# Tuning an antibody against a PRC-barrel protein

The target is a PRC-barrel domain-containing protein from Rhodobacterales, possibly a single domain of it. The binding site consists mostly of loops and strands, with a few helical residues.

Target sequence: MTTGNHNLIAANDVSGTAVYGADNSKVGSIDRVMIDKRSGKVAYAVMTFGGVLGIGGSERPVPWNTLTYDTDLGGYKTSITEDQLKTAPQSQSGWENDRDWETRTHQTYGTQPYWI

Starting antibody Fv: VH: QVQLVQSGAEVKKPGSSVKVSCKASGYTFTRYAYNWVRQAPGQGLEWMGRIYANPGNTDYNGKFKGRVTITADKSTSTAYMELSSLRSEDTAVYYCARSDTSSDVIQYWGQGTLVTVSS VL: DIVMTQTPLSLPVTPGEPASISCRSSKSVVDSLGINKLYWYLQKPGQSPQLLIYQASNRFSGVPDRFSGSGSGTDFTLKISRVEAEDVGVYYCAQNKQTDTTFGGGTKVEIK

All structures and outcomes here are computed predictions, with nothing measured in a laboratory. H: and L: mark the antibody's heavy and light chains, and unprefixed residues belong to the target. Numbering is sequential along each chain.

## Design 1

What happens when L:Leu33 to Phe is paired with L:Gln98 to Tyr?

Computed binding goes up, making this the current lead. In CDR-L1, the phenylalanine keeps leucine's contacts with Val27, Phe49, Thr81 and Glu82, and trades Val52 for Leu85. A ring may fill this largely hydrophobic patch better. Position L:98 has no stable contact before or after, though it could still contribute.

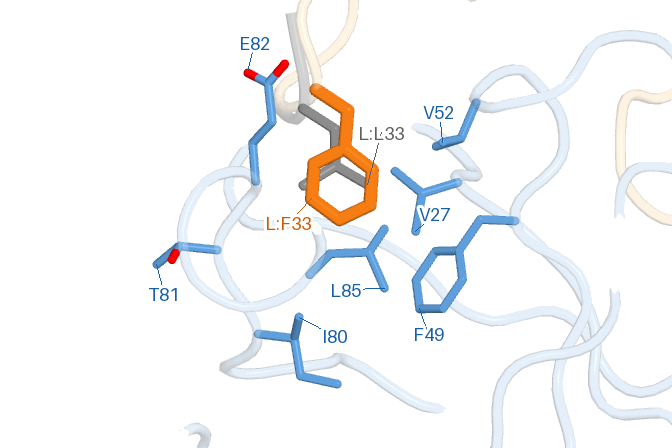
L:Leu33 (gray) to Phe (orange), with target residues including Val27, Phe49 and Leu85 in blue. Throughout, dashed lines are the polar contacts of just the one model drawn; a bond that most other predictions lack is treated as absent in the text.

## Design 2

How does the current lead respond to L:Phe33 to Leu with L:Lys37 to Tyr?

Computed binding goes down sharply, and both mutations are discarded. The antibody can no longer be placed reliably, so its new contacts are unknown. Since the starting design tolerates leucine, suspicion falls on replacing L:Lys37, which hydrogen-bonds to the Lys26 backbone.

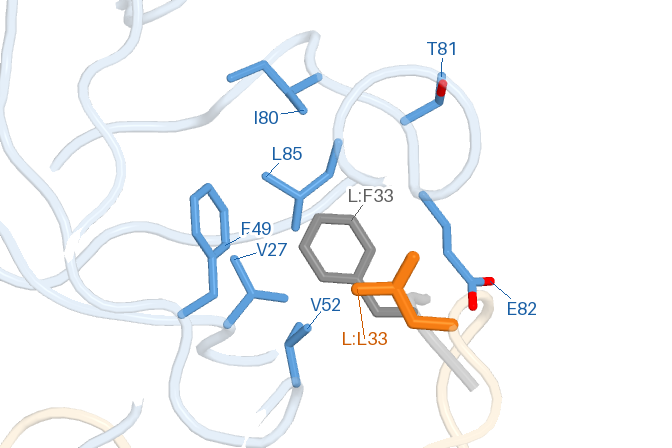
L:Phe33 to Leu, overlaid on the earlier pose beside Val27, Phe49 and Leu85.

## Design 3

What follows from H:Asp100 to Ser and L:Ser32 to Gln?

Computed binding goes down, so the current lead stays. In CDR-H3, the new serine only grazes Ile55, against which aspartate rested. The glutamine replaces faint contacts with packing against Gly21 and hydrogen bonds to the Ala22 and Ile80 backbones. Those bonds may not repay the cost of immobilizing a flexible side chain.

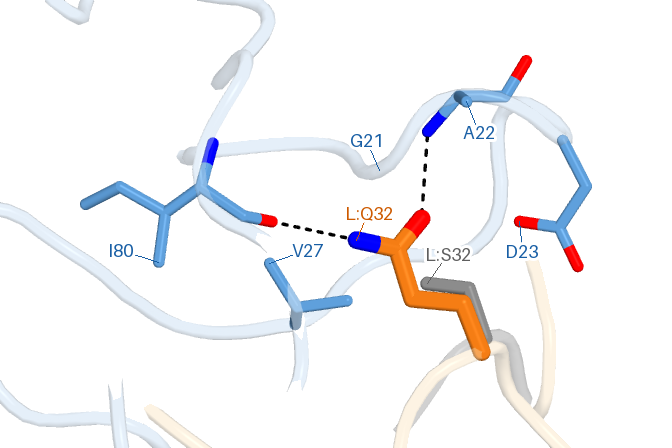
L:Ser32 to Gln, with Gly21, Ala22 and Ile80.

## Design 4

In CDR-L2, what do L:Gln55 to Arg and L:Phe60 to Glu do?

Computed binding holds steady, and neither is kept. Arginine loses glutamine's hydrogen bond to the Gly50 backbone, and glutamate loses a glancing contact with Ile55. A new salt bridge between H:Arg31 and target Asp31 may compensate.

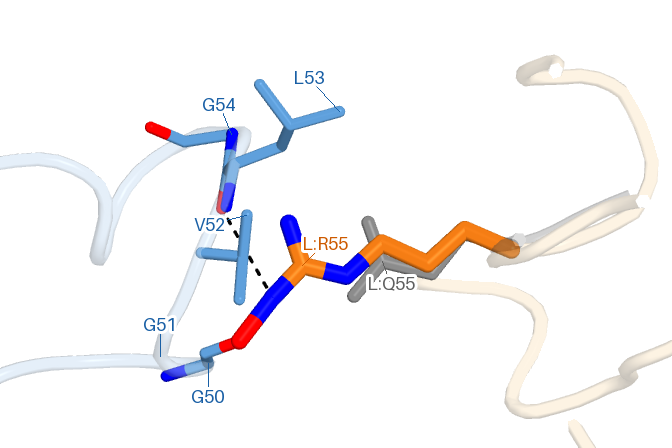
L:Gln55 to Arg beside the loop from Gly50 through Gly54.

## Design 5

How does H:Asp100 to Glu fare alongside L:Lys97 to Leu?

The pair leaves computed binding about level and is set aside. Glutamate lies against Ile55, as aspartate did. In CDR-L3, leucine gives up the Asp23 salt bridge but still meets Ser25 and gains a backbone-to-backbone hydrogen bond with Lys26, suggesting that the bridge is dispensable.

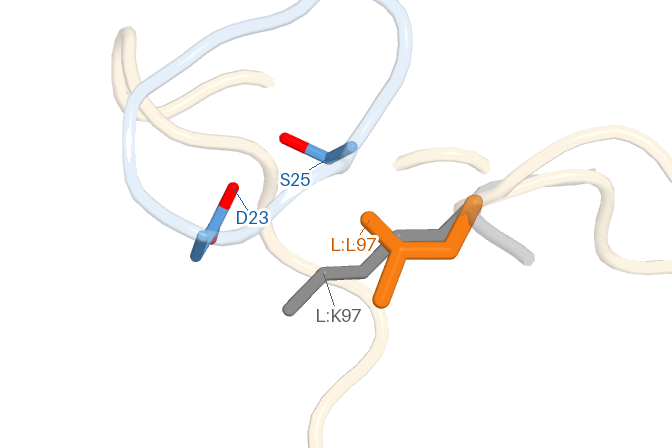
L:Lys97 to Leu, with Asp23 and Ser25.

## Design 6

What comes of H:Pro55 to Ala plus H:Val105 to Leu?

Computed binding hardly moves, and the current lead stands. Alanine loses proline's CDR-H2 contacts with Asp13 and Gly16, while leucine loses valine's contact with Ile55. These may be minor contacts, or new packing between L:Gln55 and target Ile55 may offset them.

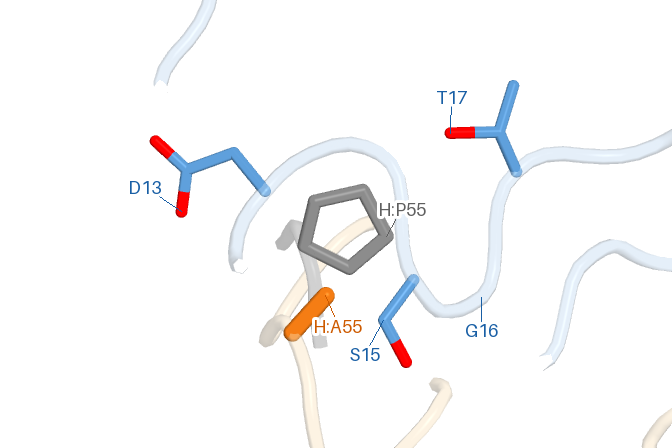
H:Pro55 to Ala near Asp13 and Gly16.

## Design 7

What is the effect of H:Ser102 to Gly with L:Asp31 to Val?

Computed binding goes down, and the pair is dropped. Glycine loses serine's close fit against Gly28 and Thr48. Valine settles against Ser25, but L:Lys37 releases the Lys26 backbone and L:Lys97 releases Asp23 and Ser25. Although the aspartate only skims the target, its charge may help position those lysines.

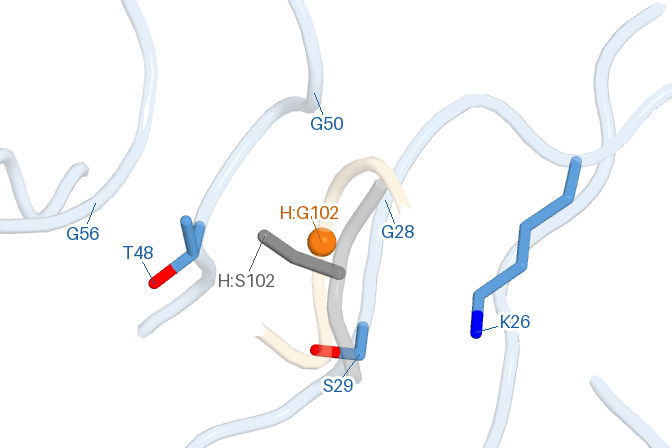
H:Ser102 to Gly, with Gly28, Ser29 and Thr48.

## Design 8

What about H:Ser102 to Val with L:Ser32 to Gly?

This combination sends computed binding down and is not kept. Valine retains Thr48 and exchanges Gly28 for Phe49, while the glycine backbone hydrogen-bonds to Ser25. Elsewhere, H:Gln107 gains Leu53 and H:Pro55 loses Gly16. These contacts do not clearly explain the decline.

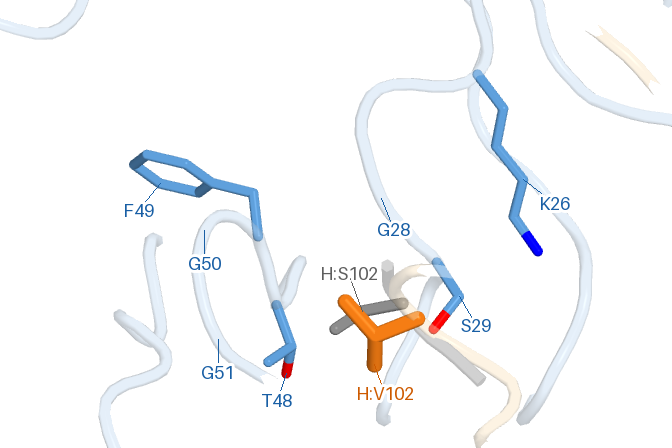
H:Ser102 to Val near Gly28, Thr48 and Phe49.

## Design 9

How do L:Ser32 to Lys and L:Lys97 to Glu affect the prediction?

Computed binding goes down steeply, leaving no dependable model of the complex, and both are rejected. Glutamate may repel Asp23, the former salt-bridge partner, as the neutral leucine of design 5 would not. The new lysine could also be responsible.

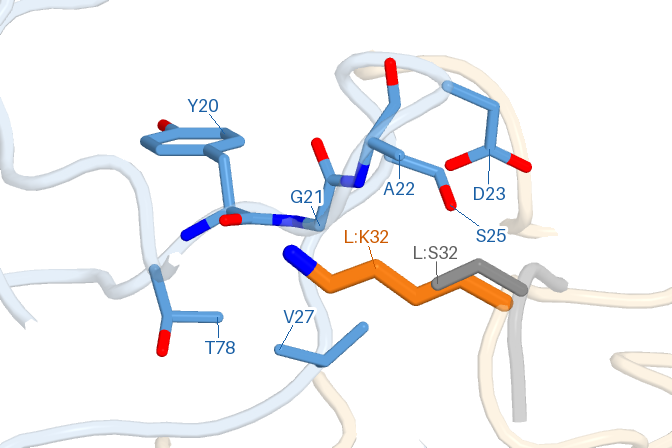
L:Ser32 to Lys, superimposed on the earlier pose near Gly21, Asp23 and Ser25.

## Design 10

What results from H:Asn54 to Lys and L:Asp31 to Asn?

Computed binding goes up, and both join the current lead. Lysine gives up asparagine's hydrogen bonds to the Asn12 and Ser15 backbones. However, L:Asn31 bonds to the Lys26 backbone, plausibly because an amide can donate a hydrogen bond where a carboxylate cannot. H:Ser102 also gains bonds to Ser29 and Thr48. Neither mutation can be credited alone.

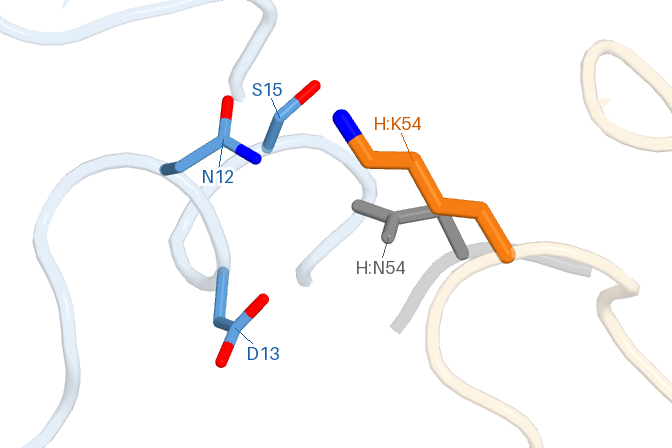
H:Asn54 to Lys, with Asn12, Asp13 and Ser15.

## Design 11

Within CDR-H3, what do H:Ser102 to Val and H:Ser103 to Asp bring?

Computed binding stays about the same, so neither carries forward. Valine sacrifices the hydrogen bonds to Ser29 and Thr48 but nestles against Thr48, Phe49 and Leu53. Aspartate meets Val52, where serine had brushed Gly50. Added packing may balance the lost bonds.

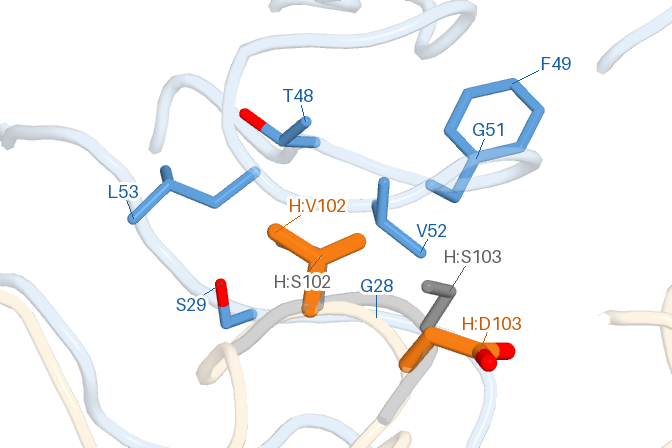
H:Ser102 to Val and H:Ser103 to Asp, with Thr48, Phe49, Val52 and Leu53.

## Design 12

Where do H:Lys54 to Asn and L:Asn31 to Val take computed binding?

It goes down, and the current lead remains. H:Asn54 recovers its bonds to the Asn12 and Ser15 backbones, while valine swaps the Lys26 hydrogen bond for contact with Ser25. L:Phe33 also loses Thr78 and Leu85. Together with design 7, this suggests that L:31 favors a polar side chain.

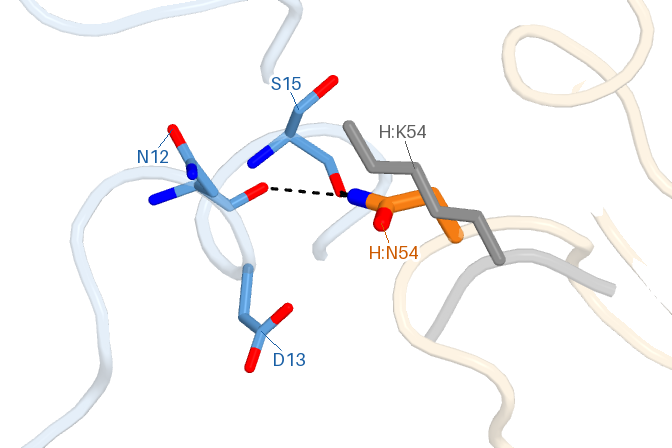
H:Lys54 to Asn beside Asn12, Asp13 and Ser15.

## Design 13

What happens with H:Ser102 to Asn and L:Thr99 to Val?

Computed binding goes down, and both are left behind. Asparagine hydrogen-bonds to the Gly50 and Gly51 backbones instead of Ser29 and Thr48, while valine sits more closely against Tyr20. Bonds to a probably flexible glycine-rich loop may be a poor substitute for bonds to strands.

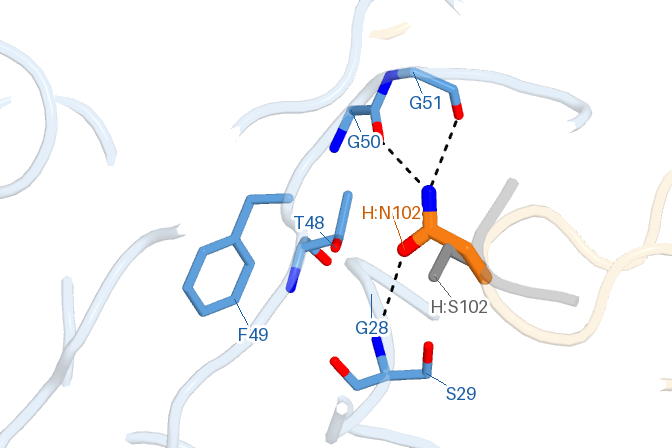
H:Ser102 to Asn, with Ser29, Thr48, Gly50 and Gly51.

## Design 14

How does H:Asn57 to Lys perform with L:Ser32 to Tyr?

Computed binding goes up, and this becomes the current lead. Tyrosine keeps serine's backbone hydrogen bond to Ser25 and spreads across Gly21, Ala22 and Asp23. Lysine reaches Gly74, whereas asparagine had no lasting contact. Either added surface could explain the gain, which comes despite losing the salt bridge from L:Lys97 to Asp23.

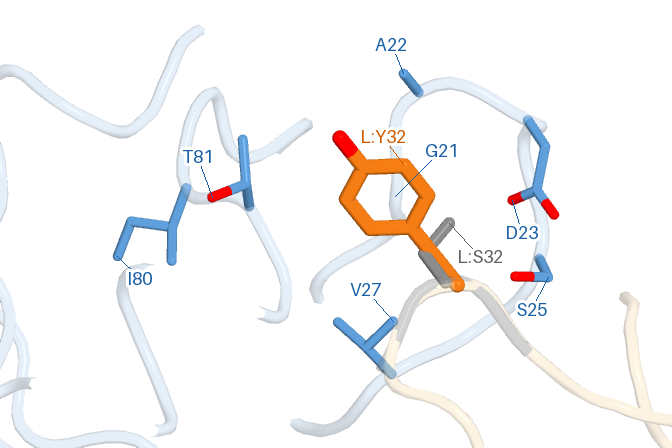
L:Ser32 to Tyr near Gly21, Ala22, Asp23 and Ser25.

## Design 15

What do H:Asp100 to Glu and L:Ile35 to Thr do together?

Computed binding is essentially unchanged, and neither is adopted. The acidic side chain shifts its light touch from Gly50, Gly51 and Val52 to Leu53, and L:35 remains without a stable partner. H:Ser102 loses its bonds to Ser29 and Thr48, so these appear not to be essential.

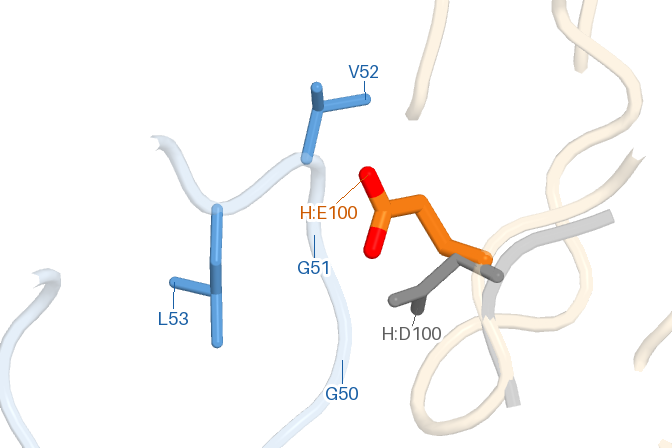
H:Asp100 to Glu beside Gly50 through Leu53.

## Design 16

What is the outcome of H:Lys54 to Tyr with H:Asp104 to Gln?

Computed binding goes down, so the current lead holds. Tyrosine touches and hydrogen-bonds to Asp13, replacing lysine's bond to the Asn12 backbone in the current lead. Glutamine hydrogen-bonds to Lys26 but cannot preserve aspartate's salt bridge. That lost charge pair is a plausible cause, though H:Lys57 also leaves Gly74.

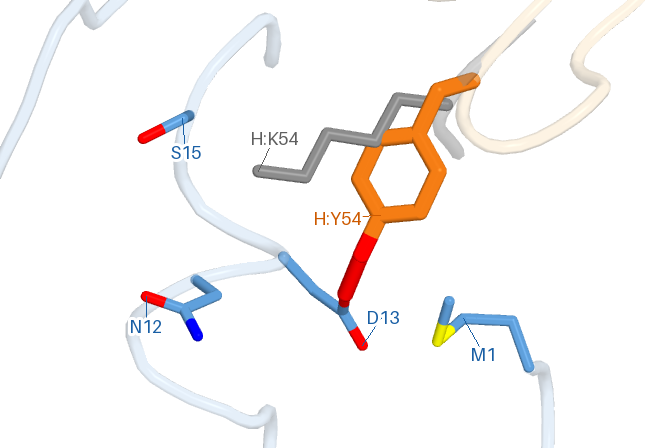
H:Lys54 to Tyr, with Asn12, Asp13 and Ser15.

## Design 17

How do H:Thr101 to Pro and H:Val105 to Thr fare?

Computed binding remains level, and neither is retained. Proline preserves the backbone hydrogen bond to Lys26, which apparently does not need threonine's side chain. Position H:105 loses only a faint contact with Val52.

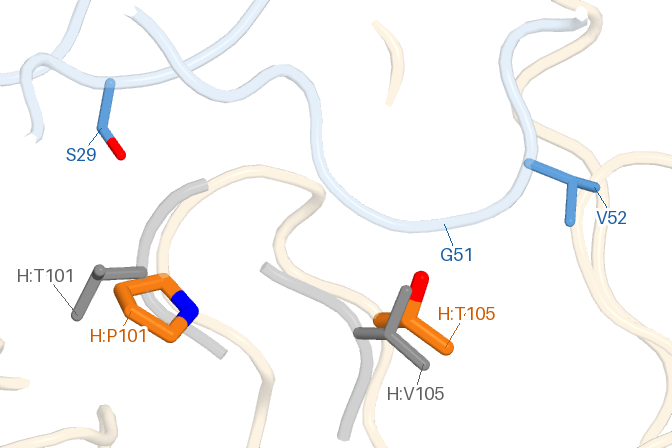
H:Thr101 to Pro and H:Val105 to Thr, with Ser29, Gly51 and Val52.

## What the target wants

Design 14 is the best overall, with a confidently modelled interface and computed binding far above the start. It carries H:Asn54 to Lys, H:Asn57 to Lys, L:Asp31 to Asn, L:Ser32 to Tyr, L:Leu33 to Phe and L:Gln98 to Tyr.

Final sequence: VH: QVQLVQSGAEVKKPGSSVKVSCKASGYTFTRYAYNWVRQAPGQGLEWMGRIYAKPGKTDYNGKFKGRVTITADKSTSTAYMELSSLRSEDTAVYYCARSDTSSDVIQYWGQGTLVTVSS VL: DIVMTQTPLSLPVTPGEPASISCRSSKSVVNYFGINKLYWYLQKPGQSPQLLIYQASNRFSGVPDRFSGSGSGTDFTLKISRVEAEDVGVYYCAQNKYTDTTFGGGTKVEIK

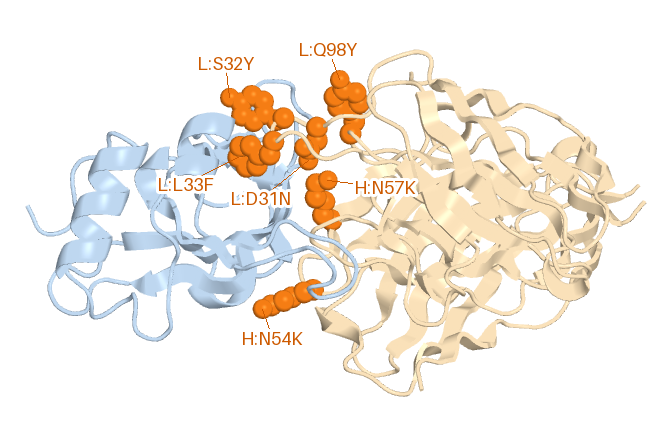
The final complex, with the target pale blue, the antibody pale orange and the mutated side chains as orange spheres.

The predictions favor surrounding Lys26 with polar partners: an acid at H:104, and hydrogen bonds from H:Tyr52, L:Asn31 and the backbones of H:101 and L:97. They also favor aromatic side chains nearby, with L:Phe33 against Val27, Phe49 and Leu85, L:Tyr32 over Gly21 through Asp23, and L:Tyr98 against Asn24 and Ser25. A small hydroxyl-bearing residue suits H:102 beside Ser29 and Thr48, while lysines at H:54 and H:57 reach Asn12 and Gly74.

Because the mutations come in pairs, individual preferences remain inferences. With that caution, the predictions argue against valine at L:31, glycine or asparagine at H:102, and removing the charge at H:104. They weigh most heavily against the designs carrying tyrosine at L:37, or lysine at L:32 with glutamate at L:97.